# Single edits to a minibinder against a Bacillota thioredoxin

A tryptophan next to the catalytic cysteine pair was the most distinctive residue of the site on the target, a thioredoxin from Bacillota. All structures and binding changes described here were predicted by computation, and none was checked experimentally.

Target sequence: MSDKITYLTDENFESVLSGAKAAVVDFYADWCGPCMSMVSLYDQLAEEYDGKVVFCKVNTDEQKRLAIKNKVMSIPCFMFYKDGSMAERHDGTMSEVDFKKKLDAIL

Starting 88-residue minibinder: SEGEEEEEEEEEEEIDEEYWDVKQKMSREVQRRVEKGELSEKKADELEKIAQKYRIKFFELADKGMTKRQFRKLMDELKREFKKALSQ

Co-folded model of the target and the binder:
Amino acid sequence: MSDKITYLTDENFESVLSGAKAAVVDFYADWCGPCMSMVSLYDQLAEEYDGKVVFCKVNTDEQKRLAIKNKVMSIPCFMFYKDGSMAERHDGTMSEVDFKKKLDAIL
Amino acid sequence: SEGEEEEEEEEEEEIDEEYWDVKQKMSREVQRRVEKGELSEKKADELEKIAQKYRIKFFELADKGMTKRQFRKLMDELKREFKKALSQ
Repeated sequence: MSDKITYLTDENFESVLSGAKAAVVDFYADWCGPCMSMVSLYDQLAEEYDGKVVFCKVNTDEQKRLAIKNKVMSIPCFMFYKDGSMAERHDGTMSEVDFKKKLDAIL
Repeated sequence: SEGEEEEEEEEEEEIDEEYWDVKQKMSREVQRRVEKGELSEKKADELEKIAQKYRIKFFELADKGMTKRQFRKLMDELKREFKKALSQ
């Protein structure tokens, strides 16, 4: 439960991501066990990378159009943005080491 | 005309939202039955593969401009195949 996480909707998706030099977006659902297994790590990384990477979340049950428009195939899905453009996407869970590698690549 | 563009956009939104609702409902049902011991992991895998197949088909058709008729046919096929696998 980090206060460093920005929740995205249809209304703020483009402006938040275009305004950030580096961002990561977690597409999730509350019923999704693998998504929930990533919460602690995501919160930890949001604190660790505060001021460097904007950490965002999209609740796919509340933001169905965002999920479809971004072609989210499965959840969790992590999208990494650099300078307002998607640099990489990752479907599924990932280790802290791999997550940090991807975060460092968009700095 | 502007009215035609609005109608096509509304139709596309309806298709997207309905697909997502069907997809999530099926995923939730499979998960619920597994948690209750009503489905084996093997059967759950089979059902997830069916869901994945139709997810791929949905996005392929959507990229080409899917009609409501094509969408209904796709959903009917998904539901039929899902029910058949669930009953075995």

## Glutamine 24 to lysine

The starting design had no reliable placement on the target, so Gln24, in its first helix, had no assignable contacts. In our computational screen, lysine here was predicted to weaken binding. The variant also lacked a dependable pose, leaving the cause unknown.

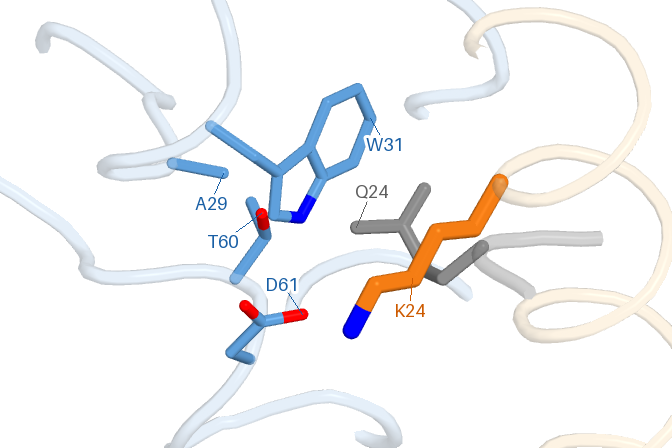
Glutamine 24 to lysine, with the old side chain in gray, the new one in orange, and target Ala29, Trp31, Thr60 and Asp61 in blue. Each close-up shows one of several predicted models, with close polar atoms joined by dashes; the discussion ignores those that don't recur across predictions.

## Glutamine 31 to serine

Binder Gln31, further along that helix, likewise had no known partner. Modeling suggested that with serine the binder roughly retained its affinity. Its placement remained uncertain, and the edit was not kept.

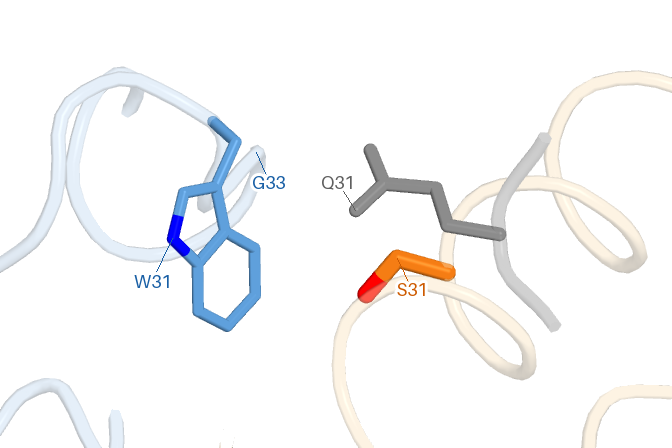
Glutamine 31 to serine, with target Trp31 and Gly33.

## Aspartate 21 to tyrosine

Tyrosine replaced binder Asp21, another first-helix residue with undetermined contacts. Predicted affinity worsened. No trustworthy pose emerged to explain why.

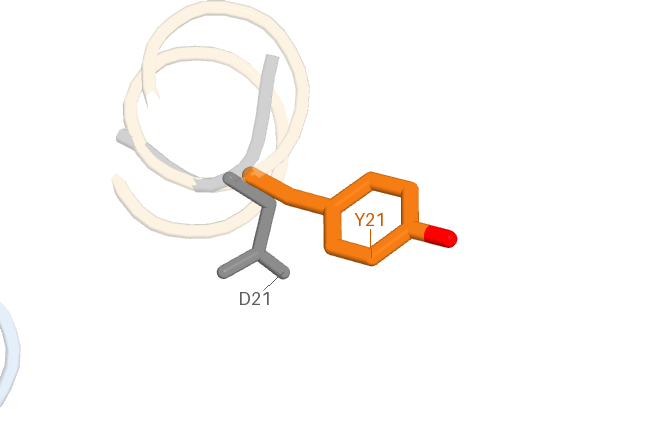
Aspartate 21 to tyrosine, with the old binder overlaid on the new pose and no target residue near enough to draw.

## Aspartate 21 to lysine

Lysine reversed the charge at the same position. Predicted binding was worse than that of the running best, still the starting design. The interface again went unresolved.

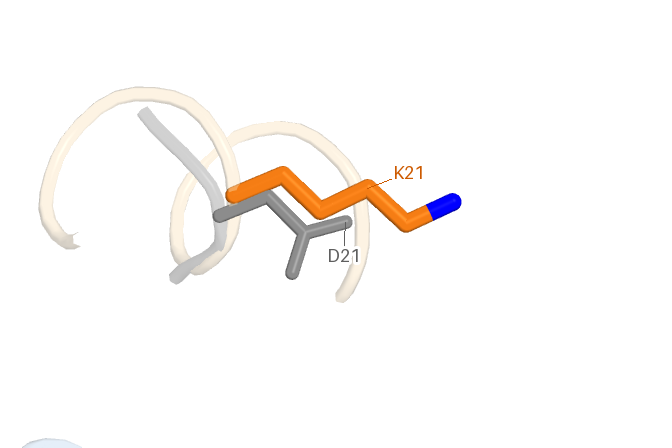
Aspartate 21 to lysine, with the old binder superimposed on the new pose and no target residue within drawing range.

## Arginine 55 to isoleucine

Isoleucine replaced Arg55, in the binder's second helix, whose contacts were also undefined. The prediction was a large improvement, and the variant became the running best. The binder now had a defined pose, with Ile55 against target Met73. A compact hydrocarbon probably suited this nonpolar methionine better than a long, charged side chain did.

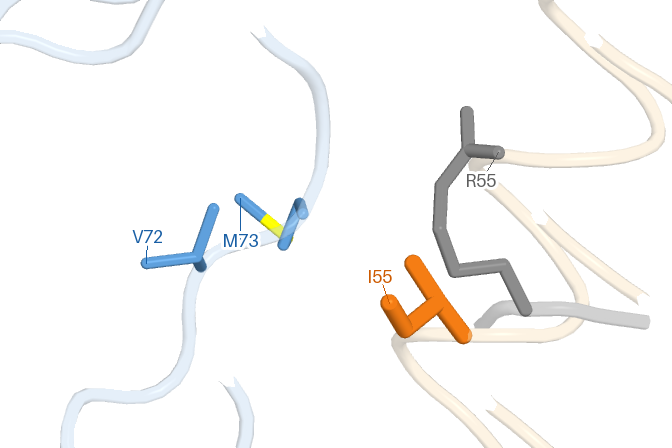
Arginine 55 to isoleucine, with target Val72 and Met73.

## Phenylalanine 59 to histidine

Binder Phe59, in the second helix, rested on target Ile68, Lys71 and Val72. In the screen, histidine was predicted to weaken binding greatly. It reached only Lys71, suggesting that the smaller, more polar ring could not cover the two hydrophobic residues.

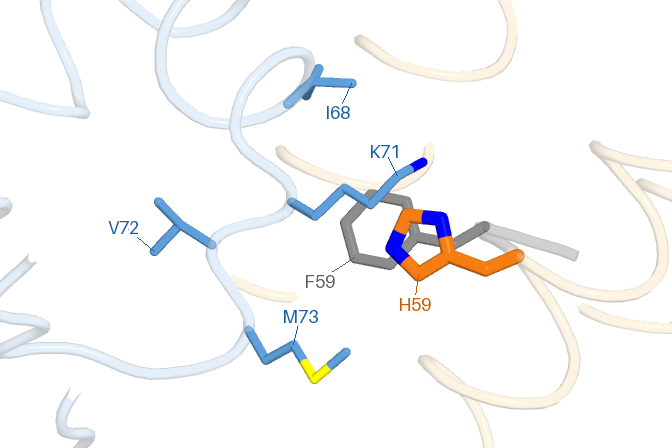
Phenylalanine 59 to histidine, with target Ile68, Lys71, Val72 and Met73.

## Phenylalanine 59 to tyrosine

Tyrosine added a hydroxyl to the ring lying on target Ile68, Lys71 and Val72. Modeling suggested that the binder gained affinity, and the edit was carried forward. Tyr59 preserved those contacts, touched target Met73 and hydrogen-bonded to the Val72 backbone. Adding a bond without giving up the ring probably explained the gain, although binder Lys23 stopped packing against Met73.

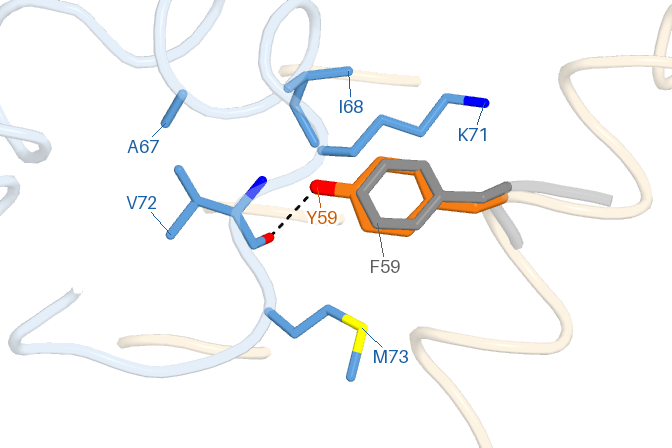
Phenylalanine 59 to tyrosine, with target Ile68, Lys71, Val72 and Met73.

## Glutamine 24 to methionine

Methionine replaced binder Gln24, which now lay against target Trp31 and hydrogen-bonded to Thr60. Computed affinity worsened. Met24 kept the tryptophan contact but lacked the amide for that bond, a likely cause of the decline. Binder Gln31 also shifted its hydrogen bond from the backbone of target Gly33 to that of Trp31.

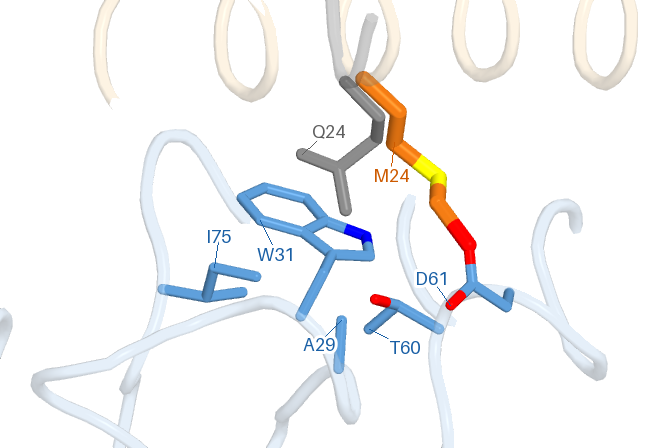
Glutamine 24 to methionine, with target Trp31, Thr60 and Asp61.

## Glutamine 52 to lysine

Binder Gln52, in the second helix, touched target Met73. With lysine, expected binding was on par with that of the running best, which stayed in place. Lys52 made no persistent contact, so the original one probably contributed little.

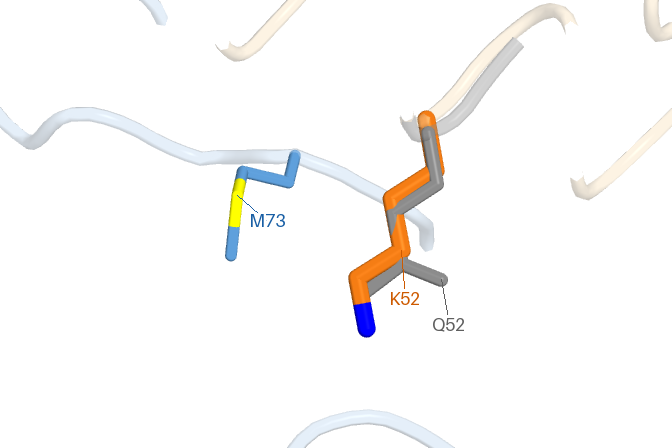
Glutamine 52 to lysine, with target Met73.

## Tryptophan 20 to phenylalanine

Binder Trp20, in the first helix, nestled among target Thr60, Lys64, Ala67, Ile68 and Val72 and hydrogen-bonded to the Thr60 backbone. Phenylalanine brought a large predicted regression. The smaller ring lost Lys64 and Val72 and had no NH for the bond, suggesting that this spot suited both the breadth and the donor group of an indole.

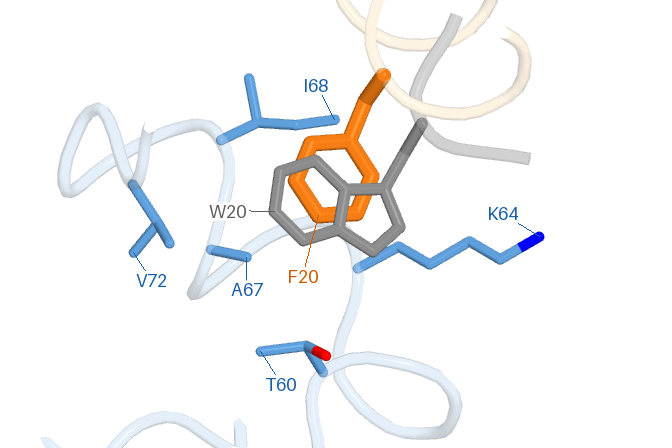
Tryptophan 20 to phenylalanine, with target Thr60, Lys64, Ala67, Ile68 and Val72.

## Isoleucine 56 to lysine

Binder Ile56, in the second helix, also contacted target Met73. In the screen, lysine was predicted to leave binding about unchanged, and it was not adopted. Lys56 still met the methionine, plausibly through the hydrocarbon part of its side chain.

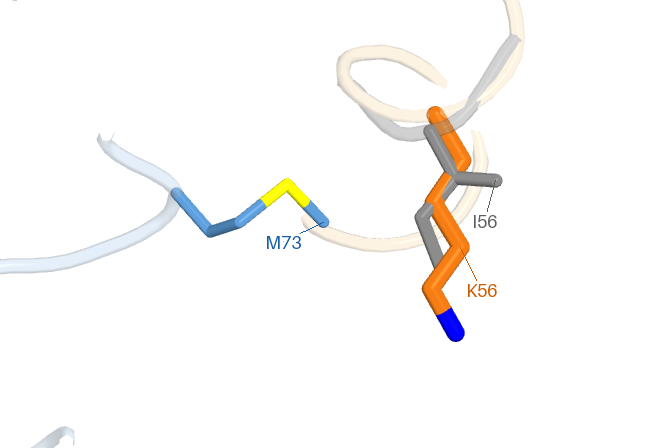
Isoleucine 56 to lysine, with target Met73.

## Tyrosine 59 to glutamine

Binder Tyr59 covered target Ile68, Lys71, Val72 and Met73 and bonded to the Val72 backbone. Modeling suggested that with glutamine the binder lost much of its affinity. It could no longer be placed reliably. As with histidine, hydrogen-bonding ability apparently could not substitute for a large, mostly nonpolar ring.

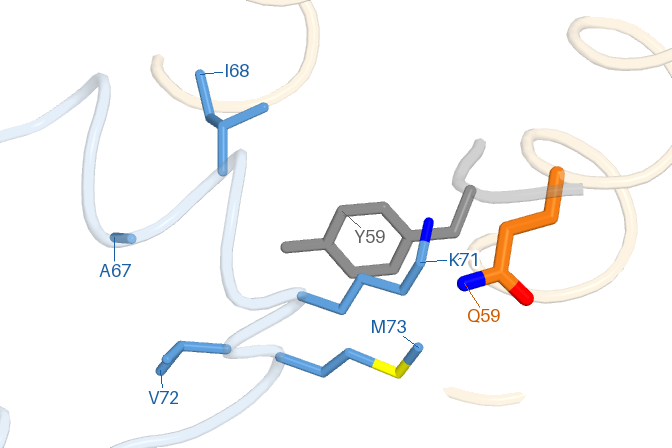
Tyrosine 59 to glutamine, with target Ile68, Lys71, Val72 and Met73.

## Glutamine 24 to tyrosine

Tyrosine took the place of binder Gln24 beside target Trp31 and Thr60. Predicted affinity worsened sharply. The pose became uncertain, so crowding by the bulky ring was only a possible explanation.

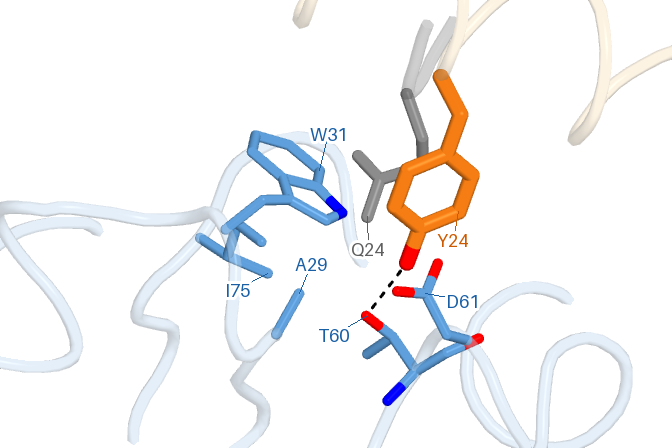
Glutamine 24 to tyrosine, with target Trp31, Thr60 and Ile75.

## Glutamate 12 to leucine

Binder Glu12, in the first helix, only grazed target Arg65. With leucine, modeled binding was far worse than that of the running best. Leu12 found no lasting partner, and binder Asp16 and Phe58 lost their packing against target Arg65 and Ile68, respectively. Removing negative charge near the arginine may have mattered, but the faint original contact did not explain so large an effect.

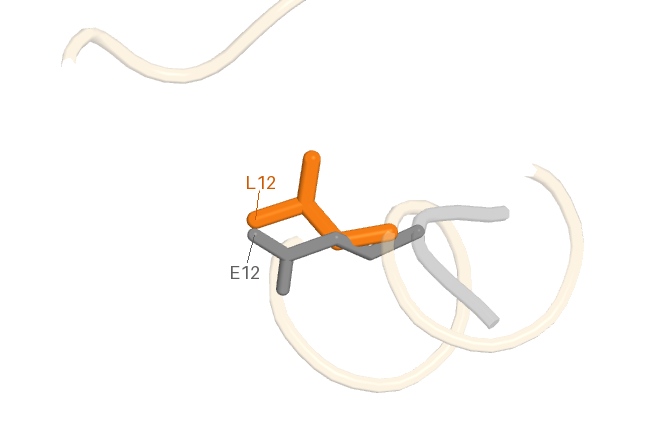
Glutamate 12 to leucine, with no target residue close enough to show.

## Phenylalanine 58 to glutamate

Binder Phe58, in the second helix, leaned on target Ile68. Glutamate produced a large computed regression. Glu58 held no stable contact, and binder Asp16 and Lys23 lost a salt bridge to target Arg65 and a hydrogen bond to the Met73 backbone, respectively. A carboxylate was probably a poor match for the hydrophobic isoleucine.

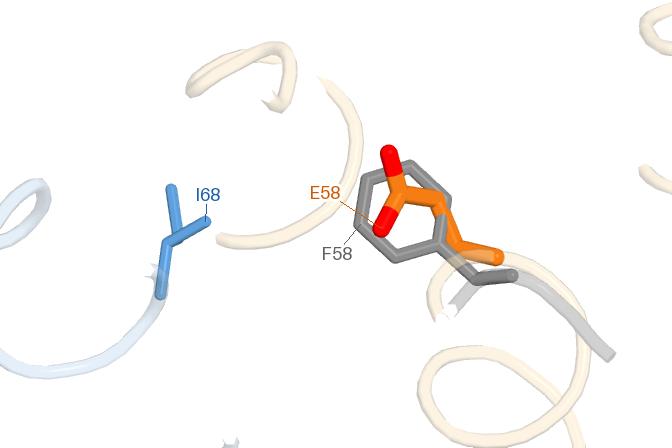
Phenylalanine 58 to glutamate, with target Ile68.

## Glutamine 24 to isoleucine

Isoleucine was substituted for binder Gln24, the partner of target Trp31 and Thr60. In the screen, the edit was predicted to weaken binding greatly. Like methionine, Ile24 touched Trp31 without bonding to Thr60, and binder Asp21 additionally lost contact with target Lys64. Branching near the backbone may have made it the poorer fit of the two.

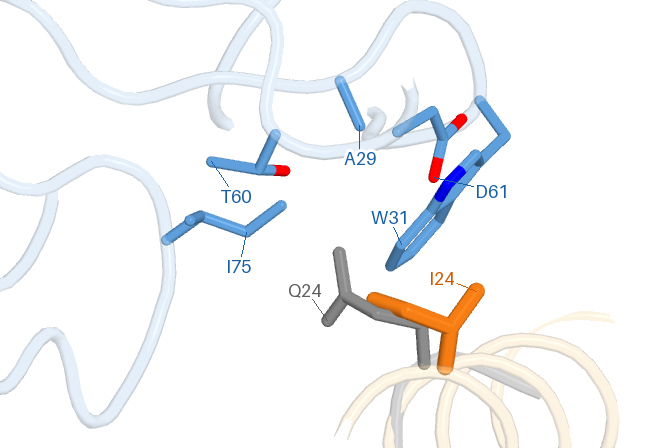
Glutamine 24 to isoleucine, with target Trp31, Thr60 and Ile75.

## Lysine 23 to isoleucine

Binder Lys23, in the first helix, hydrogen-bonded to the backbone of target Met73. Modeling suggested that with isoleucine the binder suffered a large loss of affinity. Ile23 made no sustained contact, and the bond from binder Gln24 to target Thr60 also disappeared. The position seemed to need a long side chain ending in a donor.

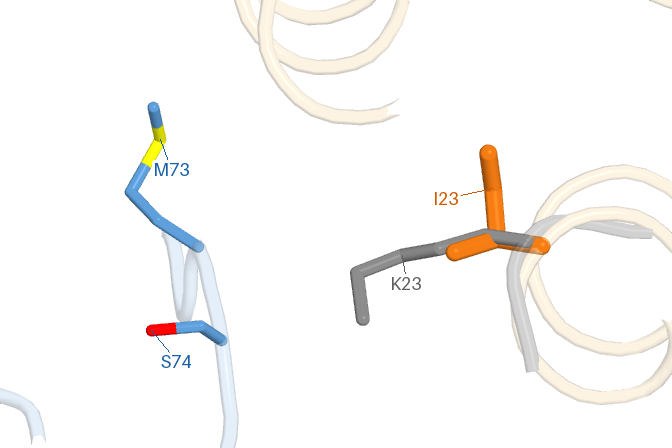
Lysine 23 to isoleucine, with target Met73 and Ser74.

## Serine 27 to alanine

Alanine replaced binder Ser27, a first-helix residue in contact with target Trp31. Predicted affinity improved, and the edit was kept. Ala27 merely brushed the tryptophan, while binder Gln31 exchanged packing against it for a hydrogen bond to its backbone. That exchange had also occurred in unfavorable variants, so the contacts did not clearly explain the gain. Alanine's stronger helix preference may have helped.

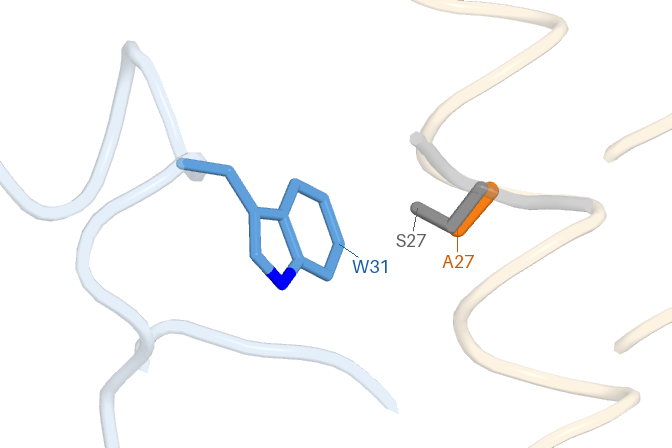
Serine 27 to alanine, with target Trp31.

## The final design

The overall best combined arginine 55 to isoleucine, phenylalanine 59 to tyrosine and serine 27 to alanine. It was predicted to bind far better than the starting design, through a confidently modeled interface.

Final sequence: SEGEEEEEEEEEEEIDEEYWDVKQKMAREVQRRVEKGELSEKKADELEKIAQKYIIKFYELADKGMTKRQFRKLMDELKREFKKALSQ

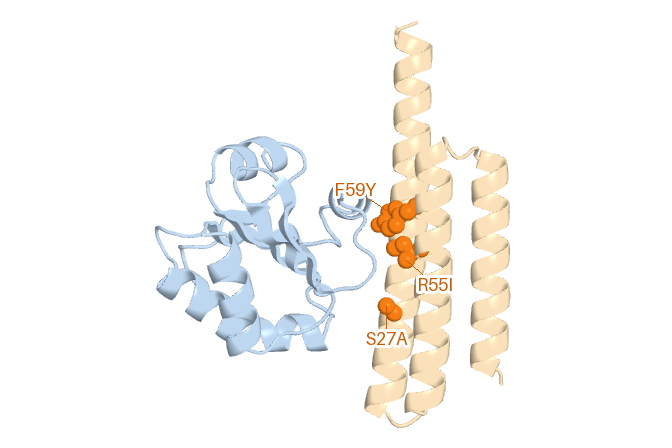
The final complex, with the target in pale blue, the binder in pale orange and the side chains that differ from the start as orange spheres.

## What the predictions favored

The predictions favored two helices presenting hydrophobic side chains to target Ile68, Val72 and Met73. On the binder, this meant tryptophan at 20, isoleucine at 55, phenylalanine at 58 and a large aromatic ring at 59, preferably tyrosine. Trp20 and Tyr59 each combined packing with a hydrogen bond to the target backbone.

Around this core, the models preferred binder Lys23 reaching the target's Met73 backbone, Gln24 bonding to target Thr60, and a small alanine at 27 beside target Trp31. Acidic binder residues formed salt bridges in the final model: Glu12, Glu13 and Asp16 with target Arg65, Asp21 with target Lys64, and Asp63 with target Lys71. Of these, only positions 12 and 21 were tested.

Binder positions 52 and 56 tolerated lysine. The predictions argued against smaller side chains at 20 or 59, arginine at 55, glutamate at 58, nonpolar or bulky replacements for the hydrogen-bonding residues at 23 and 24, and removal of the acids at 12 and 21.